Editing a nanobody against an HNH domain-containing protein

Target, an HNH domain-containing protein or one domain of it: MTFRNKKLLDIARGQACVMCGNQDDTVVAAHSNLLEHGKGRGLKAHDGMHAWLCYVCHTEYDQGNKMDKAERREYILTAICKTYMELWNKELIGVK

Starting nanobody (VHH): QVQLQESGGGLVQAGGSLRLSCAASGSTSGIVASGWYRQAPGKEREFVAAIIDSGNTKYADSVKGRFTISRDNAKNTVYLQMNSLKPEDTAVYYCAVHVYRRYMPIYWGQGTQVTVSS

This is the structural model for those sequences.
Amino acid sequence: MTFRNKKLLDIARGQACVMCGNQDDTVVAAHSNLLEHGKGRGLKAHDGMHAWLCYVCHTEYDQGNKMDKAERREYILTAICKTYMELWNKELIGVK
Amino acid sequence: QVQLQESGGGLVQAGGSLRLSCAASGSTSGIVASGWYRQAPGKEREFVAAIIDSGNTKYADSVKGRFTISRDNAKNTVYLQMNSLKPEDTAVYYCAVHVYRRYMPIYWGQGTQVTVSS
């Protein structure tokens, strides 16, 4: 049903935050909170719908009050697209 | 636009303490997080500690219980209290801030040397 791939998420460790550029050991695979990405009651979005975000950027996306709804949506969609580009550029994903 | 000035570094004996300060000036009203990073010779820069606007903090595992990050909003200054220092804490320590703008960019100070002798 919802796509899950632990190996894909684990790749985020040691990567740079795609939004602020910070490269440190706080970067994680942060899931989208958008319903169209599979977010539900107690369920995380599709594992492909994630972004490499450092602690600060991730916490502000998940729990911050600076961004309104439209800004938050733009933020995570941009971050997902940047992460997707990095995965391809680093040859970490491919087509069979 | 935001400018960061670190101070408080120096030479200290193992087991000792230092307090680092990072004063922010310029466009400081947009700061949403402040943090400390460090880089030892021949190693990559690593995360040490961060404090966000809500007051929540995060520490690297290697410094938990020994280092404390705090801030004084009236002075636009963030502090790192470093206790029980070890030789492996020797590094250049950098102050950094995230600013509320598109992508929440991070800005860096110039660094201050901390040397912990055996």

The site combined target loops, including M19 to T26 and N65 to M67, with helical residues such as Y55, V56, T59, E60 and E71. Binder framework residues Y37 and F47 lay against the first loop, CDR2 met target Y55 and T59, and CDR3 reached from target C20 across to K66 and E71. Numbering is sequential along each chain, not an antibody scheme. Nothing was measured in the lab: the structures were predicted, and each outcome was computed from the modelled interface. Each design was made from, and compared with, the best so far, called the template.

Design 1, with V32P, K58A and Y103R, ranked far worse. In the template, binder V32 touched target K66, binder K58 lay against target T26 and Y55, and binder Y103 met target M19, T78 and K82. The variant could not be placed reliably. Proline may have distorted CDR1, or arginine may have been repelled by target K82, but no edit could be singled out.

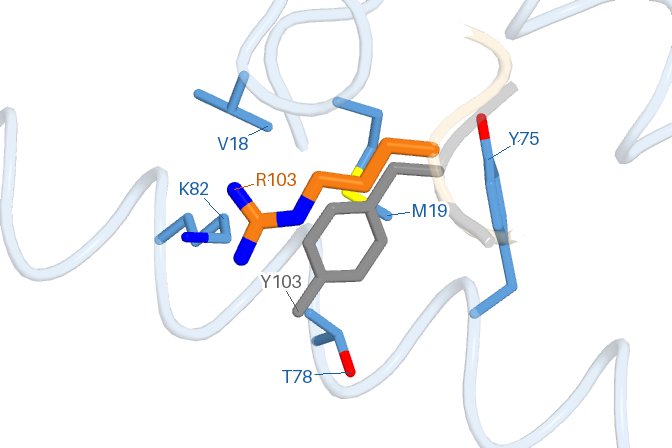
Binder Y103R near target M19, T78 and K82, with the old side chain gray, the new one orange and target residues blue. Dashes in these pictures mark polar contacts in a single prediction; the text goes by what most predictions agree on, which may be fewer bonds.

Design 2 paired N56K with Y100K and ranked about the same, so the template stayed. Binder Y100 had hydrogen-bonded to target E71 and the backbone of target K66. Lysine kept the backbone bond and formed a salt bridge with E71, suggesting that a long, positively charged side chain could stand in for tyrosine. Binder K56 gained a hydrogen bond to target Q63.

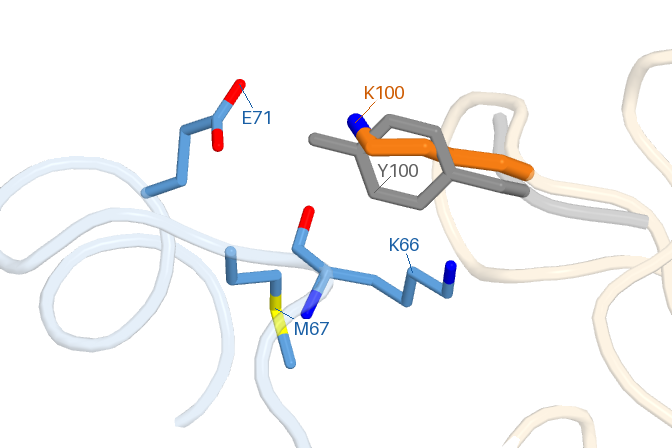
Binder Y100K beside target K66, M67 and E71.

The calculation disfavored design 3, Y100I with I106V. Binder I100 rested on target K66 and M67 but could make none of tyrosine's side-chain hydrogen bonds. The shorter binder V106 contacted target C20 instead of N22, which binder W108 now touched. Either smaller side chain may have fitted its patch less well.

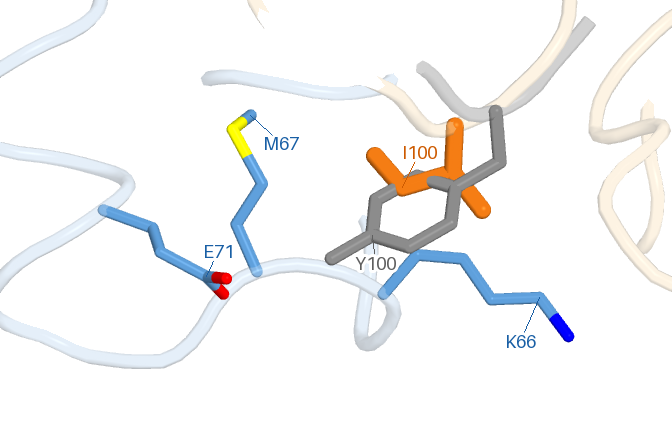
Binder Y100I with target K66, M67 and E71.

Design 4 carried N56F, Y103I and M104W, and ranked worse. Binder W104 kept methionine's contacts with target C57 and E60, reached M67 and Y75, and made a backbone hydrogen bond with M19. Binder F56 leaned on target Q63. However, binder I103 only grazed the target, binder Y100 lost its bond to target K66, and binder D53 came close to the likewise negative target E60. The bulky tryptophan may have gained contacts at its neighbors' expense.

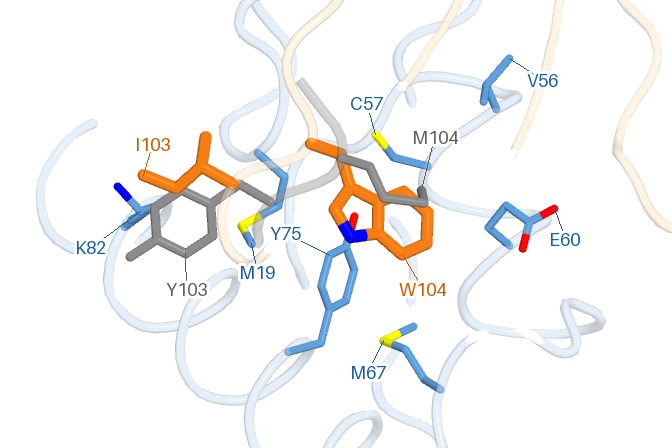
Binder M104W and Y103I among target M19, C57, E60, M67, Y75 and K82.

With I52M, T57M and K58L, design 5 ranked better and became the template. Binder I52 had touched only target T59, whereas M52 spread across Y55, V56, T59 and E60. Binder M57 remained marginal, and binder L58 kept lysine's contacts with target T26 and Y55. A flexible, unbranched methionine following the helix surface was the likeliest reason, although that edit was not tested alone.

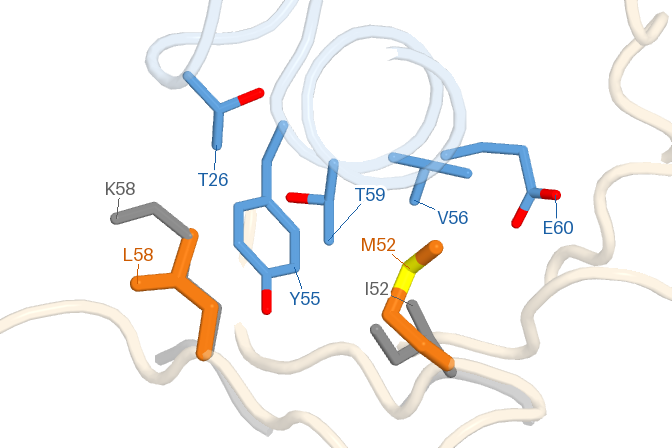
Binder I52M and K58L with target T26, Y55, V56, T59 and E60.

Design 6 introduced Y100R, Y103D and I106D, and was strongly disfavored by the calculation. The replaced side chains had rested on target K66, the patch around M19, and N22, respectively. No dependable binding arrangement emerged for the variant. Charged groups are costly to withdraw from water, which may have made this much charge in CDR3 hard to accommodate.

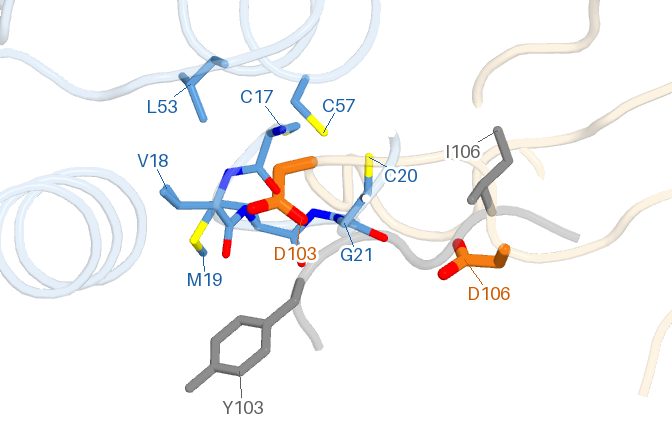
Binder Y103D and I106D laid onto the template's pose, near target M19, C20, G21 and C57.

N56D, Y103F and I106V made design 7, which ranked far worse. Binder N56 hydrogen-bonded to target Q63 in this template, and aspartate lost that bond. Binder V106 again traded target N22 for C20, and binder A50 left target Y55. Yet binder F103 kept tyrosine's packing and added a backbone hydrogen bond with target C20, while binder R102 gained a salt bridge to target E74. These mixed changes did not explain so large a drop.

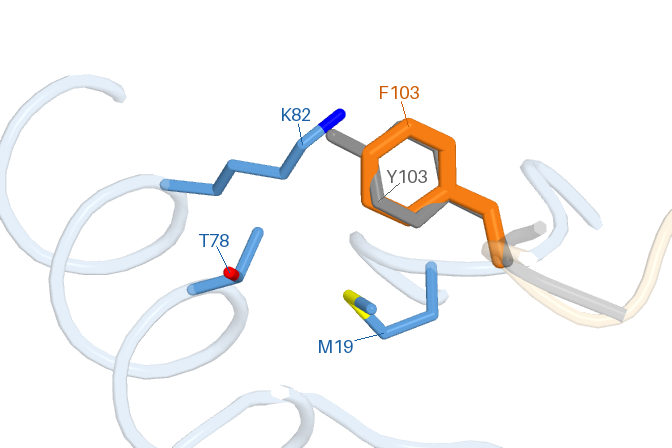
Binder Y103F beside target M19, T78 and K82.

Design 8, combining V32H, M52V and P105A, ranked worse. Binder H32 gained a hydrogen bond to target E60, and binder position 105 had little contact to lose. Binder V52, however, retained only target T59, probably because it was too short to span the helix as methionine had. Binder Y37 also lost its hydrogen bonds to target N22 and D24.

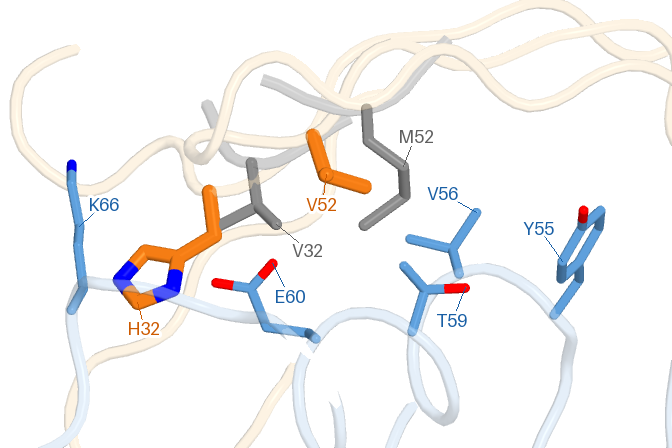
Binder M52V and V32H with target Y55, V56, T59, E60 and K66.

Design 9 joined Y100F to I106Y and was heavily disfavored. Lacking the hydroxyl, binder F100 lay on target K66 and M67 without tyrosine's hydrogen bonds. Binder Y106 covered target C20 as well as N22, and binder D53 again approached target E60. The larger ring at 106 may have shifted the fit, but its effect could not be separated from that of Y100F.

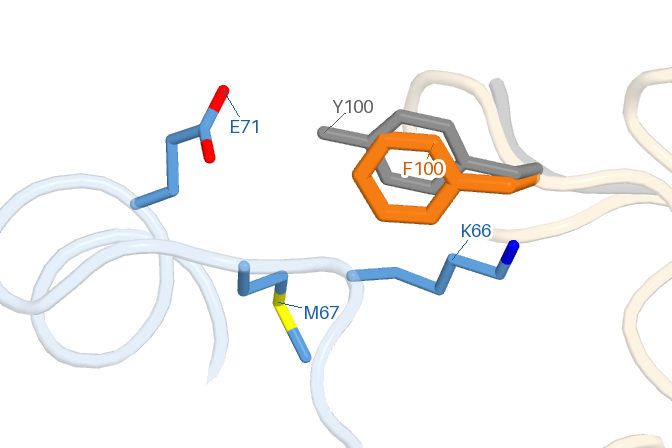
Binder Y100F near target K66, M67 and E71.

V32Y, H98A and Y100T, in design 10, ranked far worse. Binder V32 had touched target E60, binder H98 had sat on target C20 and V56, and binder Y100 had engaged target K66 and E71. The new complex was too uncertain to read. Removing both CDR3 rings plausibly hollowed out the interface, and tyrosine at 32 may have crowded it.

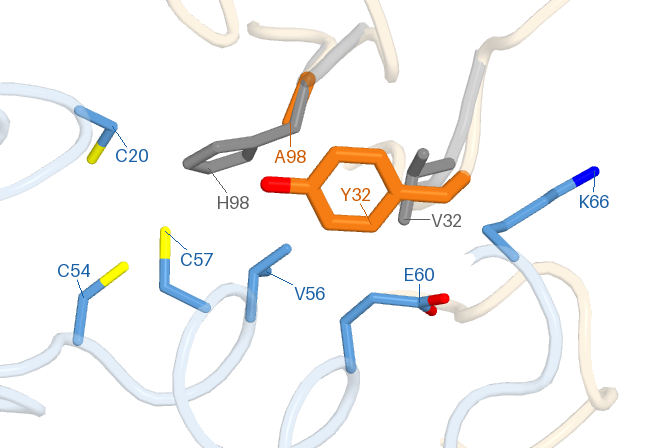
Binder V32Y and H98A laid onto the template's pose, with target C20, V56, E60 and K66.

The calculation favored design 11, L58M with P105R, and both edits were carried forward. Binder M58 touched target T26 and Y55 just as leucine had, and binder R105 found no consistent partner. Binder Y100 gained contact with target M67 but lost its hydrogen bonds, so those appeared dispensable. Binder Y103 came away from target M19. The contacts offered no clear reason for the improvement.

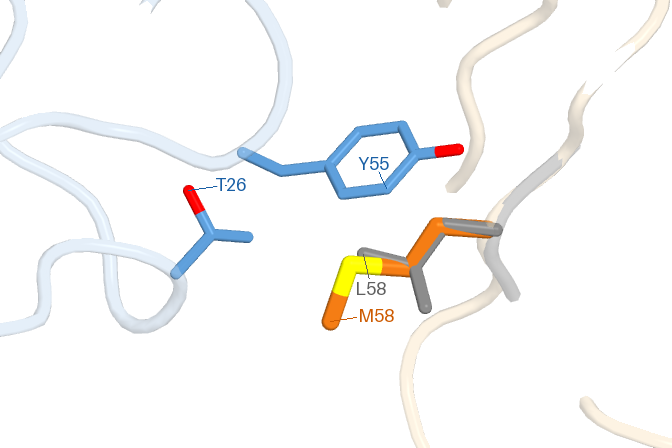
Binder L58M beside target T26 and Y55.

Design 12 contained V32I, N56P and M58L, and ranked about level with the template, which was retained. Binder I32 kept target E60 but not K66, binder P56 touched target Q63 without the former hydrogen bond, and binder L58 moved from target T26 toward V56 and T59. Binder Y37 lost its hydrogen bonds, perhaps offset by a new backbone hydrogen bond between binder F47 and target D25.

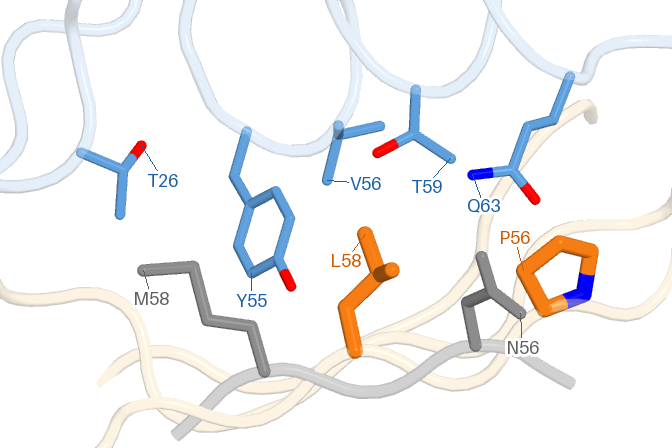
Binder M58L and N56P with target T26, Y55, V56, T59 and Q63.

M58K, Y100W and Y103I gave design 13, which ranked better and took over as the template. Binder W100 kept target K66 and M67 and extended to Y75. Its broad ring plausibly suited this surface of lysine methylenes, methionine and tyrosine, though the edit was not isolated. The restored binder K58 still met target T26 and Y55, and binder position 103 had no stable contact before or after.

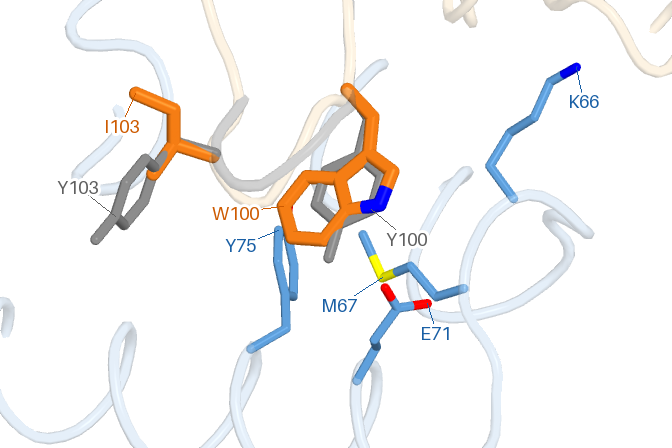
Binder Y100W and Y103I with target K66, M67, E71 and Y75.

Design 14, M52L plus H98Y, ranked far worse. Binder L52 held target Y55 and T59 but gave up V56 and E60, again suggesting that branched side chains followed this helix less well. Binder Y98 kept histidine's contacts and added a hydrogen bond to target N22. Its larger ring may nonetheless have disturbed CDR3, since binder M104 lost target Y75.

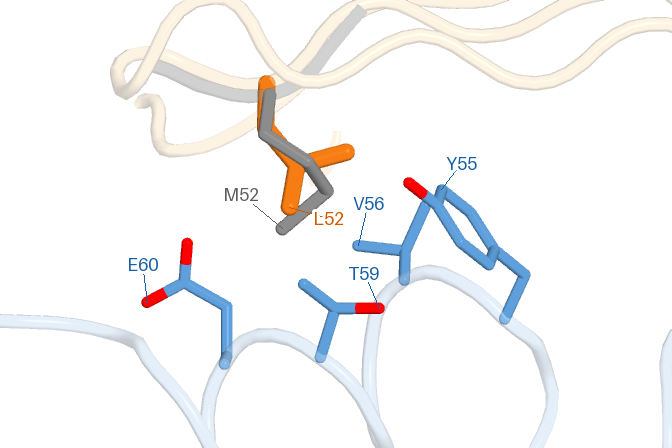
Binder M52L against target Y55, V56, T59 and E60.

I31K and N56I left the ranking essentially unchanged in design 15 and were not kept. Binder position 31 only brushed target K66 with either side chain. Binder I56 replaced the hydrogen bond to target Q63 with simple packing, suggesting that the bond was not essential. As in design 12, binder Y37 lost its hydrogen bonds while binder F47 gained one to target D25.

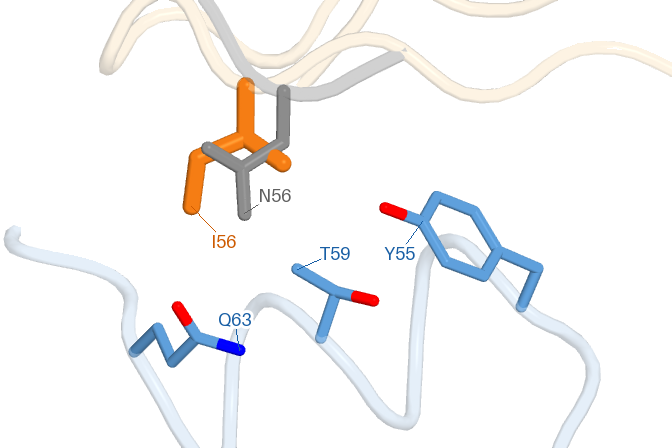
Binder N56I near target Y55, T59 and Q63.

Design 16, with W100Y and I106T, was disfavored by the calculation. Binder Y100 retained target M67 and Y75 but lost K66, and binder T106 hydrogen-bonded to target N22 where isoleucine had packed. Binder H98 lost target C20, binder M104 lost target Y75, and binder Y37 lost its bond to target N22. The smaller side chains may have loosened CDR3 more than the new bond could repay.

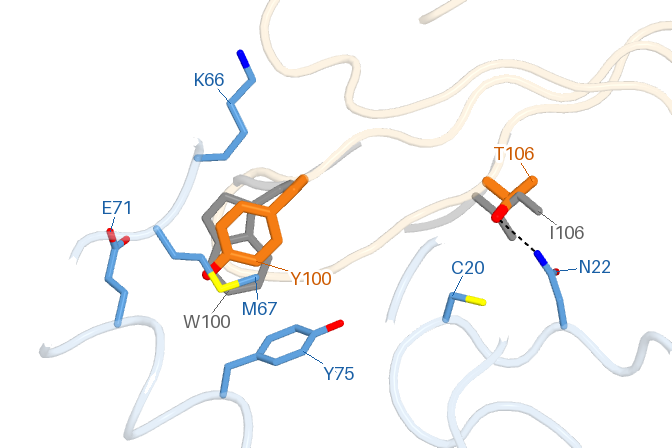
Binder W100Y and I106T with target C20, N22, K66, M67 and Y75.

Design 13 was the best overall. It carried I52M, T57M, Y100W, Y103I and P105R, ranked far better than the starting nanobody, and had a confidently predicted interface.

Final sequence: QVQLQESGGGLVQAGGSLRLSCAASGSTSGIVASGWYRQAPGKEREFVAAIMDSGNMKYADSVKGRFTISRDNAKNTVYLQMNSLKPEDTAVYYCAVHVWRRIMRIYWGQGTQVTVSS

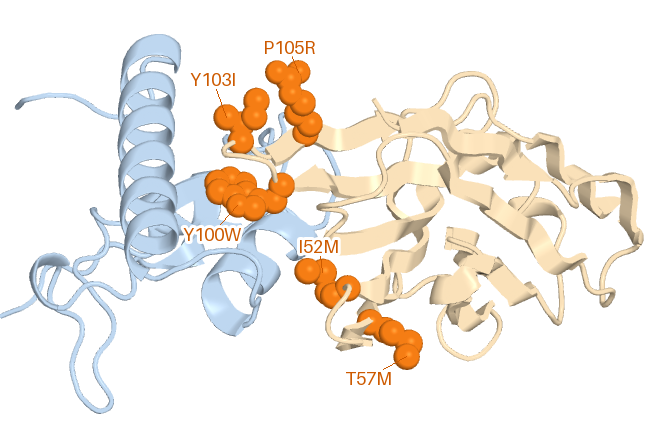
The whole final complex, with the target pale blue, the binder pale orange and side chains that differ from the start as orange spheres.

The predictions favored a binder with well-fitted packing over one with extra polar bonds, although edits always came in groups and each preference is an inference. They favored flexible methionine at binder 52 across target Y55, V56, T59 and E60, and broad tryptophan at binder 100 on target K66, M67 and Y75. Alongside these sat binder H98 on target C20 and V56, binder M104 on target C20, C57, E60 and Y75, and hydrophobic binder I106 on target N22. Binder 58 accepted lysine, leucine or methionine against target Y55. Binder Y37 and F47 on the loop around target D24, and binder D53 in a salt bridge with target K66, completed the interface but were never edited.

The predictions disfavored designs that put valine or leucine at binder 52, replaced binder H98 or I106, enlarged binder M104 to tryptophan, or added several charges to CDR3 at once.